The binder covers a broad surface of a DUF1203 domain-containing protein from Streptomyces, spanning exposed strands, the side of a helix and several loops. Nonpolar patches there are bordered by basic residues. The binder is a 66-residue minibinder, and its third strand pairs with the backbone at the target's C-terminal end.

Target sequence: MRRADDAGRPPVPVTDEEGGAPLRCCLRRSEPGESIVLVSYAPLRRWAAATGADPGPYDEQGPVFVHARKCAGPAGAELPFTGARRVVRRYSAAGHILGGRLVEDPDGFDAAFAEAFADPEVSLVHVRAVEYGCFLYEVRRG

Starting binder: DLDAEEYIRLADYLRYLYDDDEEYEIIGVSEERVRGNILLLKVVAVDENGDEVTVRVFYYRPDADQ

Structure prediction before any mutation:
Amino acid sequence: MRRADDAGRPPVPVTDEEGGAPLRCCLRRSEPGESIVLVSYAPLRRWAAATGADPGPYDEQGPVFVHARKCAGPAGAELPFTGARRVVRRYSAAGHILGGRLVEDPDGFDAAFAEAFADPEVSLVHVRAVEYGCFLYEVRRG
Amino acid sequence: DLDAEEYIRLADYLRYLYDDDEEYEIIGVSEERVRGNILLLKVVAVDENGDEVTVRVFYYRPDADQ
């Protein structure tokens, strides 16, 4: 377990009594009774550090849930978190926001990703929750 | 594009498994199609304790035939 999250705060495990928290380590929802943490996470900053980009004012961090201990990751190769409407937010190679699109149903993701990556300026896409705006996962141009 | 070590560094924080300075040895890289033009890159590495760590990264790759 890391000593500090991306905001410099120590993670504090809690028992998720209700379950249903979107876990970013394994890309599924928690079961009731699992030990989880809520941490500040800066996915764009981390991507930028690895690629040499400098997002500047577009840098951000926000809350994500993860398991409190080592997690084996996703069990299968499937697109995560498609059971609700999502935002597909587009980023340039410099880490600047180019726009976003609301995807209201699971069948819309193929078209949304195709539309995003048809623009050669797009290097990275975030899939985010709508109501709270939280990061769920990213898709890179490959 | 990016080598497997770079993918591990980009994704390993979501797992919250270990210190940022932890070293990894890559032992396997594979990919499979998830849906449409989305691929899942799977990187299997061994951490400092000899435990396997699996990192998964999605990326978009249109086939030449599409």

All structures and effects described here are predictions from a model, and none has been checked by experiment. Each candidate carries one substitution and is compared with the template, the best design so far.

## Candidate 1: L17W

Once L17W is introduced in the first helix, the predicted interaction persists essentially unaltered. L17 has no steady partner, whereas the indole reaches the target's C25 and the stretch from V66 to C71. The added contact brings no clear benefit, and the starting design remains the template.

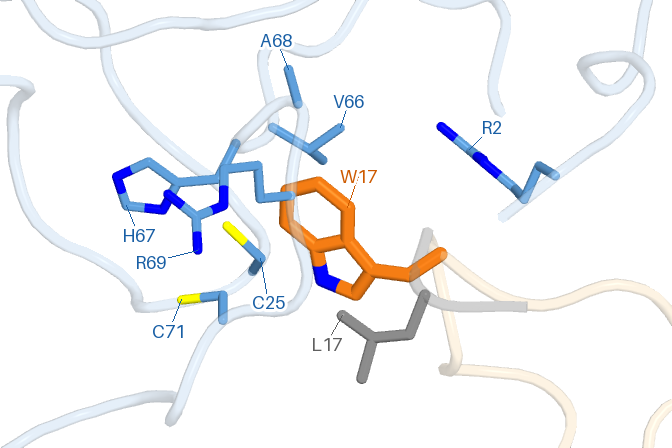
L17W beside target C25, V66 and H67, with the old side chain gray, the new one orange and target residues blue. Dashes in these pictures mark polar contacts in a single prediction; the text goes by what most predictions agree on, which may be fewer bonds.

## Candidate 2: Y60Q

With Y60Q in the third strand, the binder is predicted to bind less avidly. Y60 lies against the target's helical F113, A114 and F117, while glutamine reaches only F117. Backbone hydrogen bonds to target R140 and G142 survive, so the likely cause is the loss of a ring covering this nonpolar patch. Y60 stays.

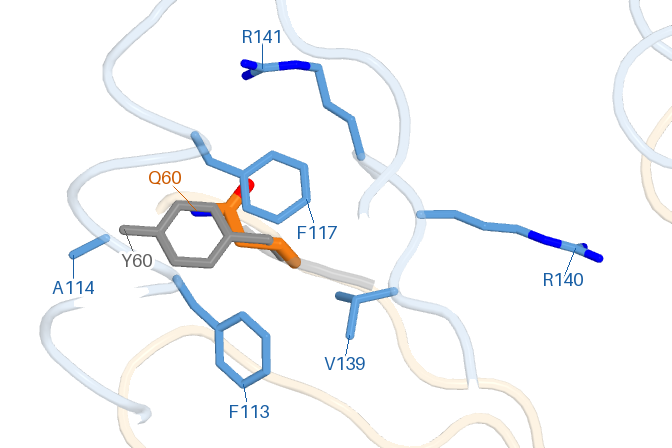
Y60Q with target F113, A114 and F117.

## Candidate 3: Y59V

Bearing Y59V, one position earlier in that strand, the binder has about the same predicted affinity. Valine meets target R140 and G142 as tyrosine does, suggesting that a ring is dispensable here. Binder L17 and Y18 gain contacts with target V66 and R69, respectively, but the template is unchanged.

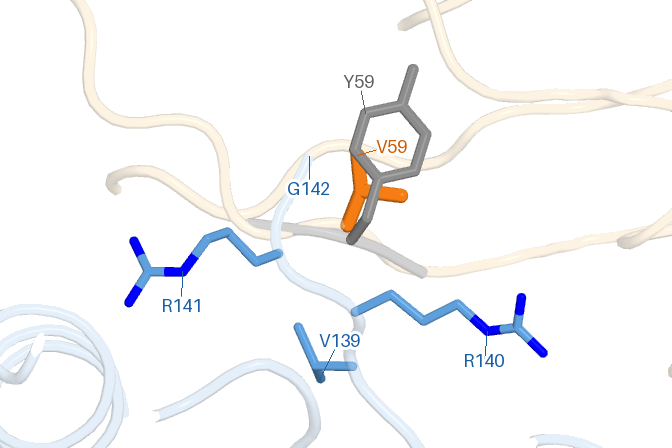
Y59V with target V139 through G142.

## Candidate 4: Y13W

Once Y13W enters the first helix, the modelled interaction holds steady. Either aromatic side chain rests against target Y41, and the larger ring finds no further partner. Y13 is retained.

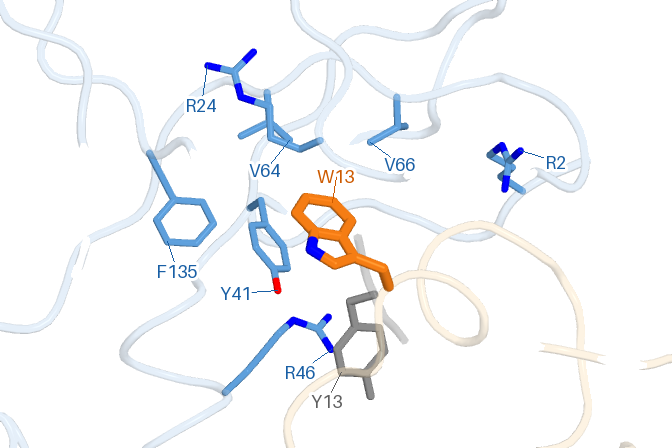
Y13W with target Y41, R46 and V64.

## Candidate 5: L17R

With L17R, the binder is expected to bind much as before. Where leucine has no lasting contact, arginine only grazes target R3, a like-charged neighbor. The binder shifts on the target, and its Y18 and L40 lose hold of target K70 and A77, respectively. The contacts do not explain why this costs so little. L17 stays.

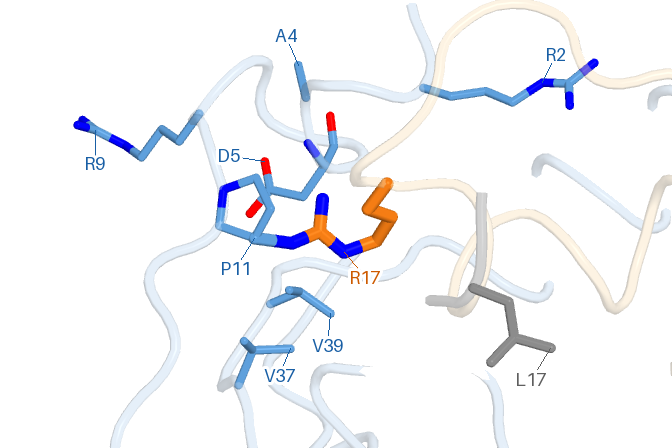
L17R with target R2, A4 and D5, the old binder superposed on the new pose.

## Candidate 6: D20E

Bearing D20E in the loop after the helix, the binder shows little change in computed strength. Aspartate only brushes target R2, while the longer glutamate forms a salt bridge with it; binder R56 also reaches target G73. Competition from water may limit the value of this ion pair, and it is not carried forward.

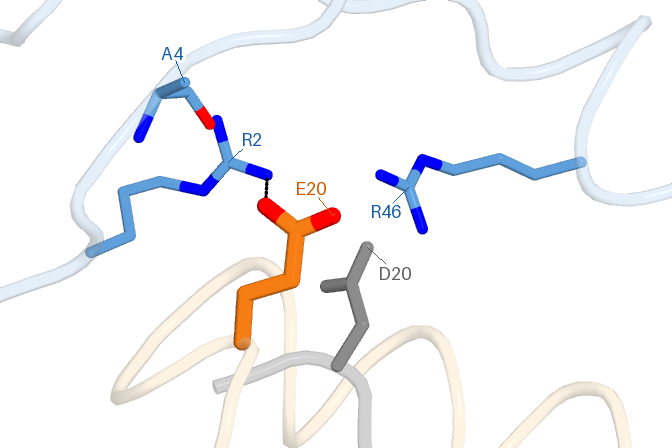
D20E with target R2 and A4.

## Candidate 7: L40Q

Once L40Q is placed in the second strand, the predicted interaction strengthens. Leucine sits against target A77, whereas glutamine only skims G76 and A77. Binder E32 also loses A77, but binder T54 gains a backbone hydrogen bond with target A72. A polar side chain may let this target loop settle more favorably, although the contacts leave the cause uncertain. L40Q becomes the template.

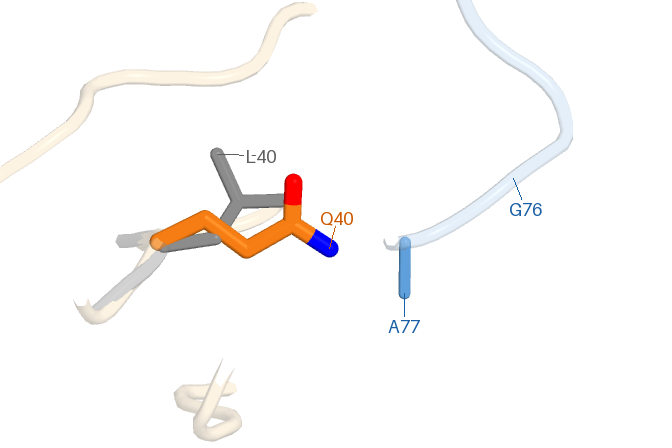
L40Q with target G76 and A77.

## Candidate 8: R9Q

With R9Q in the first helix, the binder is predicted to bind about as avidly as the template. R9 leans against target R140, bringing positive charges together. Glutamine removes the repulsion but also the contact, and the two effects may cancel. Elsewhere, binder Y13 meets target Y41, and binder Y18 gains target R69 and a backbone bond to M1. R9 stays.

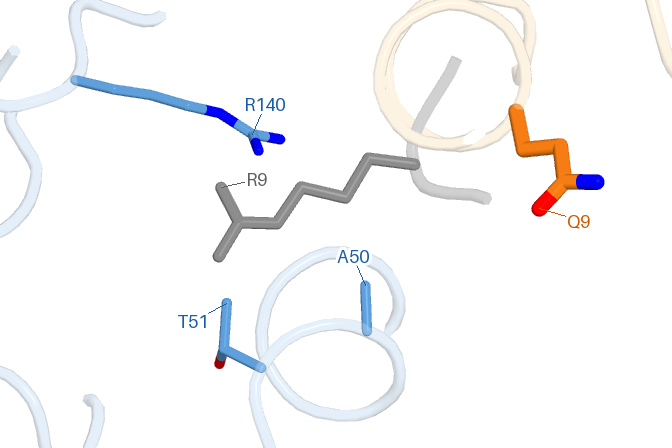
R9Q with target A50, T51 and R140.

## Candidate 9: D21E

Bearing D21E, the binder keeps roughly the same modelled affinity. This loop aspartate has no steady partner, while glutamate lies along target R3 and forms a salt bridge; binder D20 also hydrogen-bonds to the R3 backbone. As at position 20, a new ion pair with the target's N-terminal segment yields no clear gain, and D21 is kept.

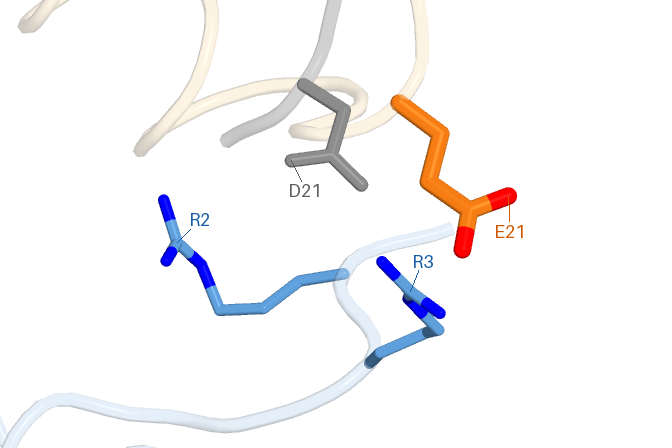
D21E with target R2 and R3.

## Candidate 10: Y59F

Once Y59F is made, the computed interaction stays about level. Phenylalanine keeps tyrosine's contacts with target R140 and G142. Small gains appear elsewhere, while binder R35 loses its close packing with target D110. Together with Y59V, this suggests that neither the hydroxyl nor the ring is essential. The template stands.

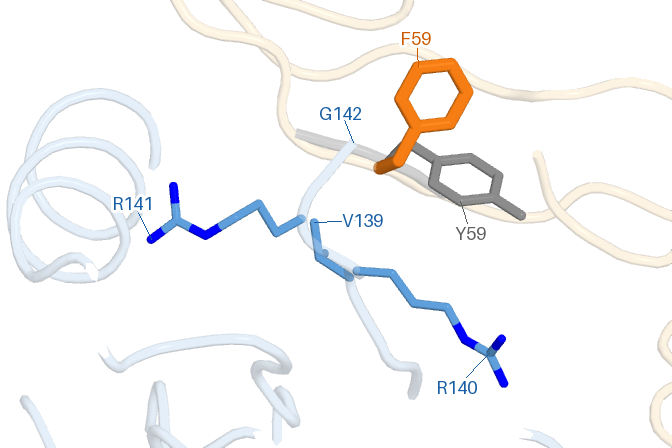
Y59F with target R140, R141 and G142.

## Candidate 11: G36V

With G36V in the loop between the first two strands, the binder is expected to bind much as it did. Glycine scarcely reaches target D110; valine presses against it, and binder N37 bonds to its backbone. However, binder V34 loses target E78 and L79, which may offset those gains. G36 stays.

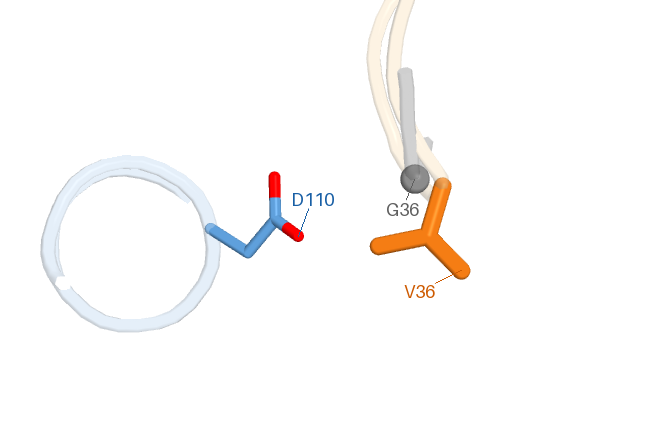
G36V with target D110.

## Candidate 12: D19G

Bearing D19G, just after the helix, the binder is predicted to bind more strongly. Aspartate only grazes target R3, and glycine only grazes M1 and R2. The larger change is next door: binder D20 now lies against R2 and hydrogen-bonds to the backbone of M1 and R3. Glycine's conformational freedom probably helps the loop fit this segment. D19G joins L40Q in the template, even though the bond between binder T54 and target A72 is lost.

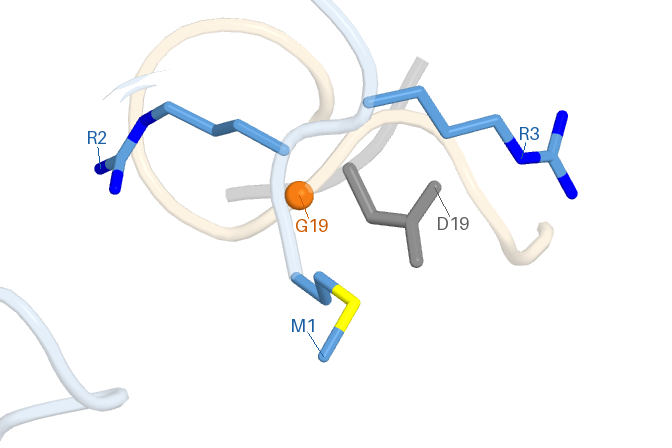
D19G with target M1, R2 and R3.

## Candidate 13: R9Q

Once R9Q is introduced into this newer template, the predicted interaction is again largely unaltered. Glutamine exchanges the like-charged contact with target R140 for one with A50, while binder D12 loses its salt bridge to target R46. Relief of repulsion may again be balanced by a loss, and R9 remains.

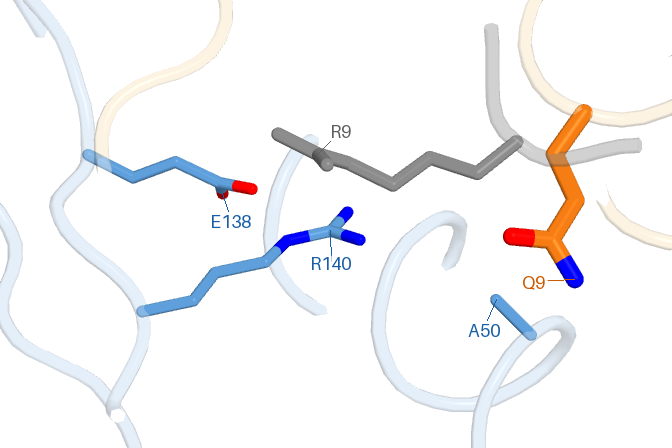
R9Q with target A50, E138 and R140.

## Candidate 14: Y16F

With Y16F in the first helix, the binder is expected to bind more avidly. Both residues hydrogen-bond through their backbone to target R2 and touch V39 and Y41, but phenylalanine contacts R46 in place of V64. Removing the hydroxyl plausibly avoids burying a polar group against a largely nonpolar surface, while preserving the ring. Y16F is added to the template.

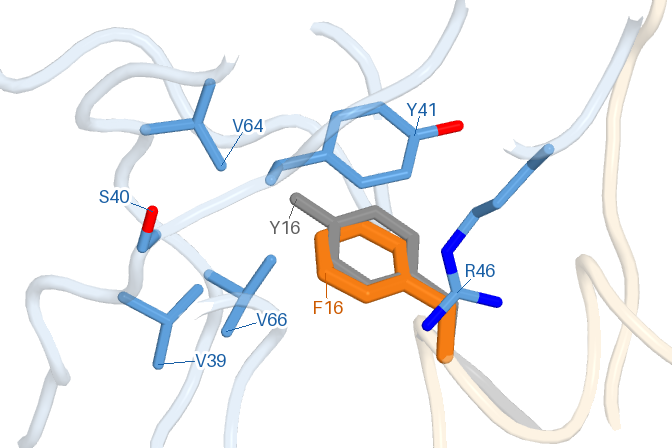
Y16F with target V39, Y41, R46 and V64.

## Candidate 15: F16M

Bearing F16M, the binder binds less strongly in the model. Methionine keeps the backbone bond to target R2 and the contacts with Y41 and R46, but loses V39. Binder R9 also loses a salt bridge with target E138, despite new contacts elsewhere. Nonpolar character alone seems insufficient: a flat ring probably fits better than a flexible chain. F16 stays.

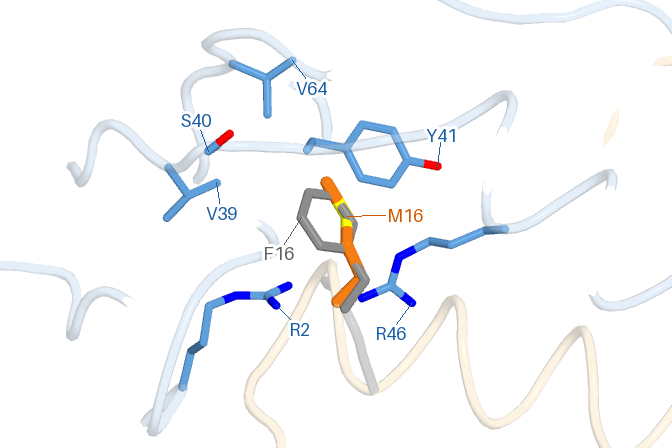
F16M with target V39, Y41 and R46.

## Candidate 16: L17F

Once L17F is introduced, the predicted interaction weakens. In this template, L17 already touches target R24 and C25 and bonds through its backbone to R2. Phenylalanine keeps these and adds V66, but binder Y18, D20 and R56 lose contacts with target C25, R2 and A77, respectively. The ring may displace its neighbors. Since the larger tryptophan is tolerated in the starting design, any such crowding would depend on the template. L17 stays.

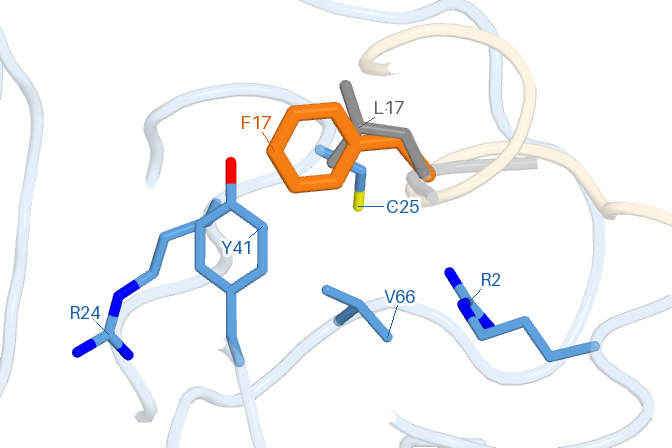
L17F with target R24, C25 and V66.

## The final design

The best design is Y16F/D19G/L40Q. It is predicted to bind far better than the starting binder, and its interface is modelled with confidence.

Final binder: DLDAEEYIRLADYLRFLYGDDEEYEIIGVSEERVRGNILQLKVVAVDENGDEVTVRVFYYRPDADQ

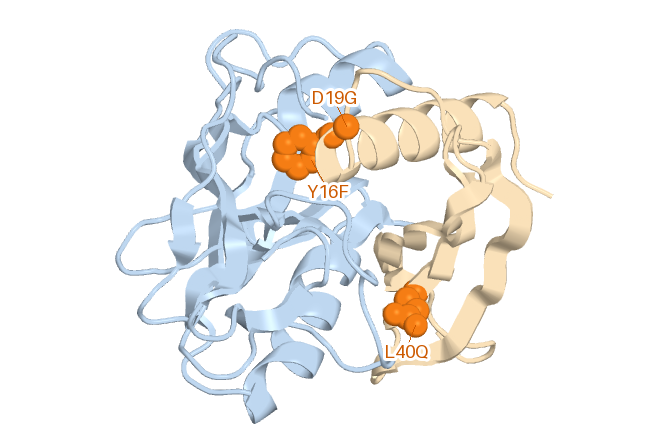
The final complex, with the target pale blue, the binder pale orange and the side chains that differ from the start as orange spheres.

The predictions favor a third strand that pairs with the backbone of target R140 and G142, with an aromatic residue at binder position 60 covering target F113, A114 and F117. Binder F58 meets target L27, P80, Y137 and V139, while binder V34 and R35 engage the target's 77–79 loop and D110, although these positions remain unvaried. Positions 9, 13 and 59 accept the alternatives tried.

At binder position 16, the model prefers phenylalanine against target V39, Y41 and R46. It also favors glycine at 19, beside the target's N-terminal segment, and glutamine at 40, beside target A77. It argues against replacing the rings at 16 and 60 with flexible chains, and against phenylalanine at 17 once leucine is seated there. Longer acidic side chains at 20 and 21 add salt bridges without a clear predicted gain, so a new contact alone is a poor reason to keep a substitution.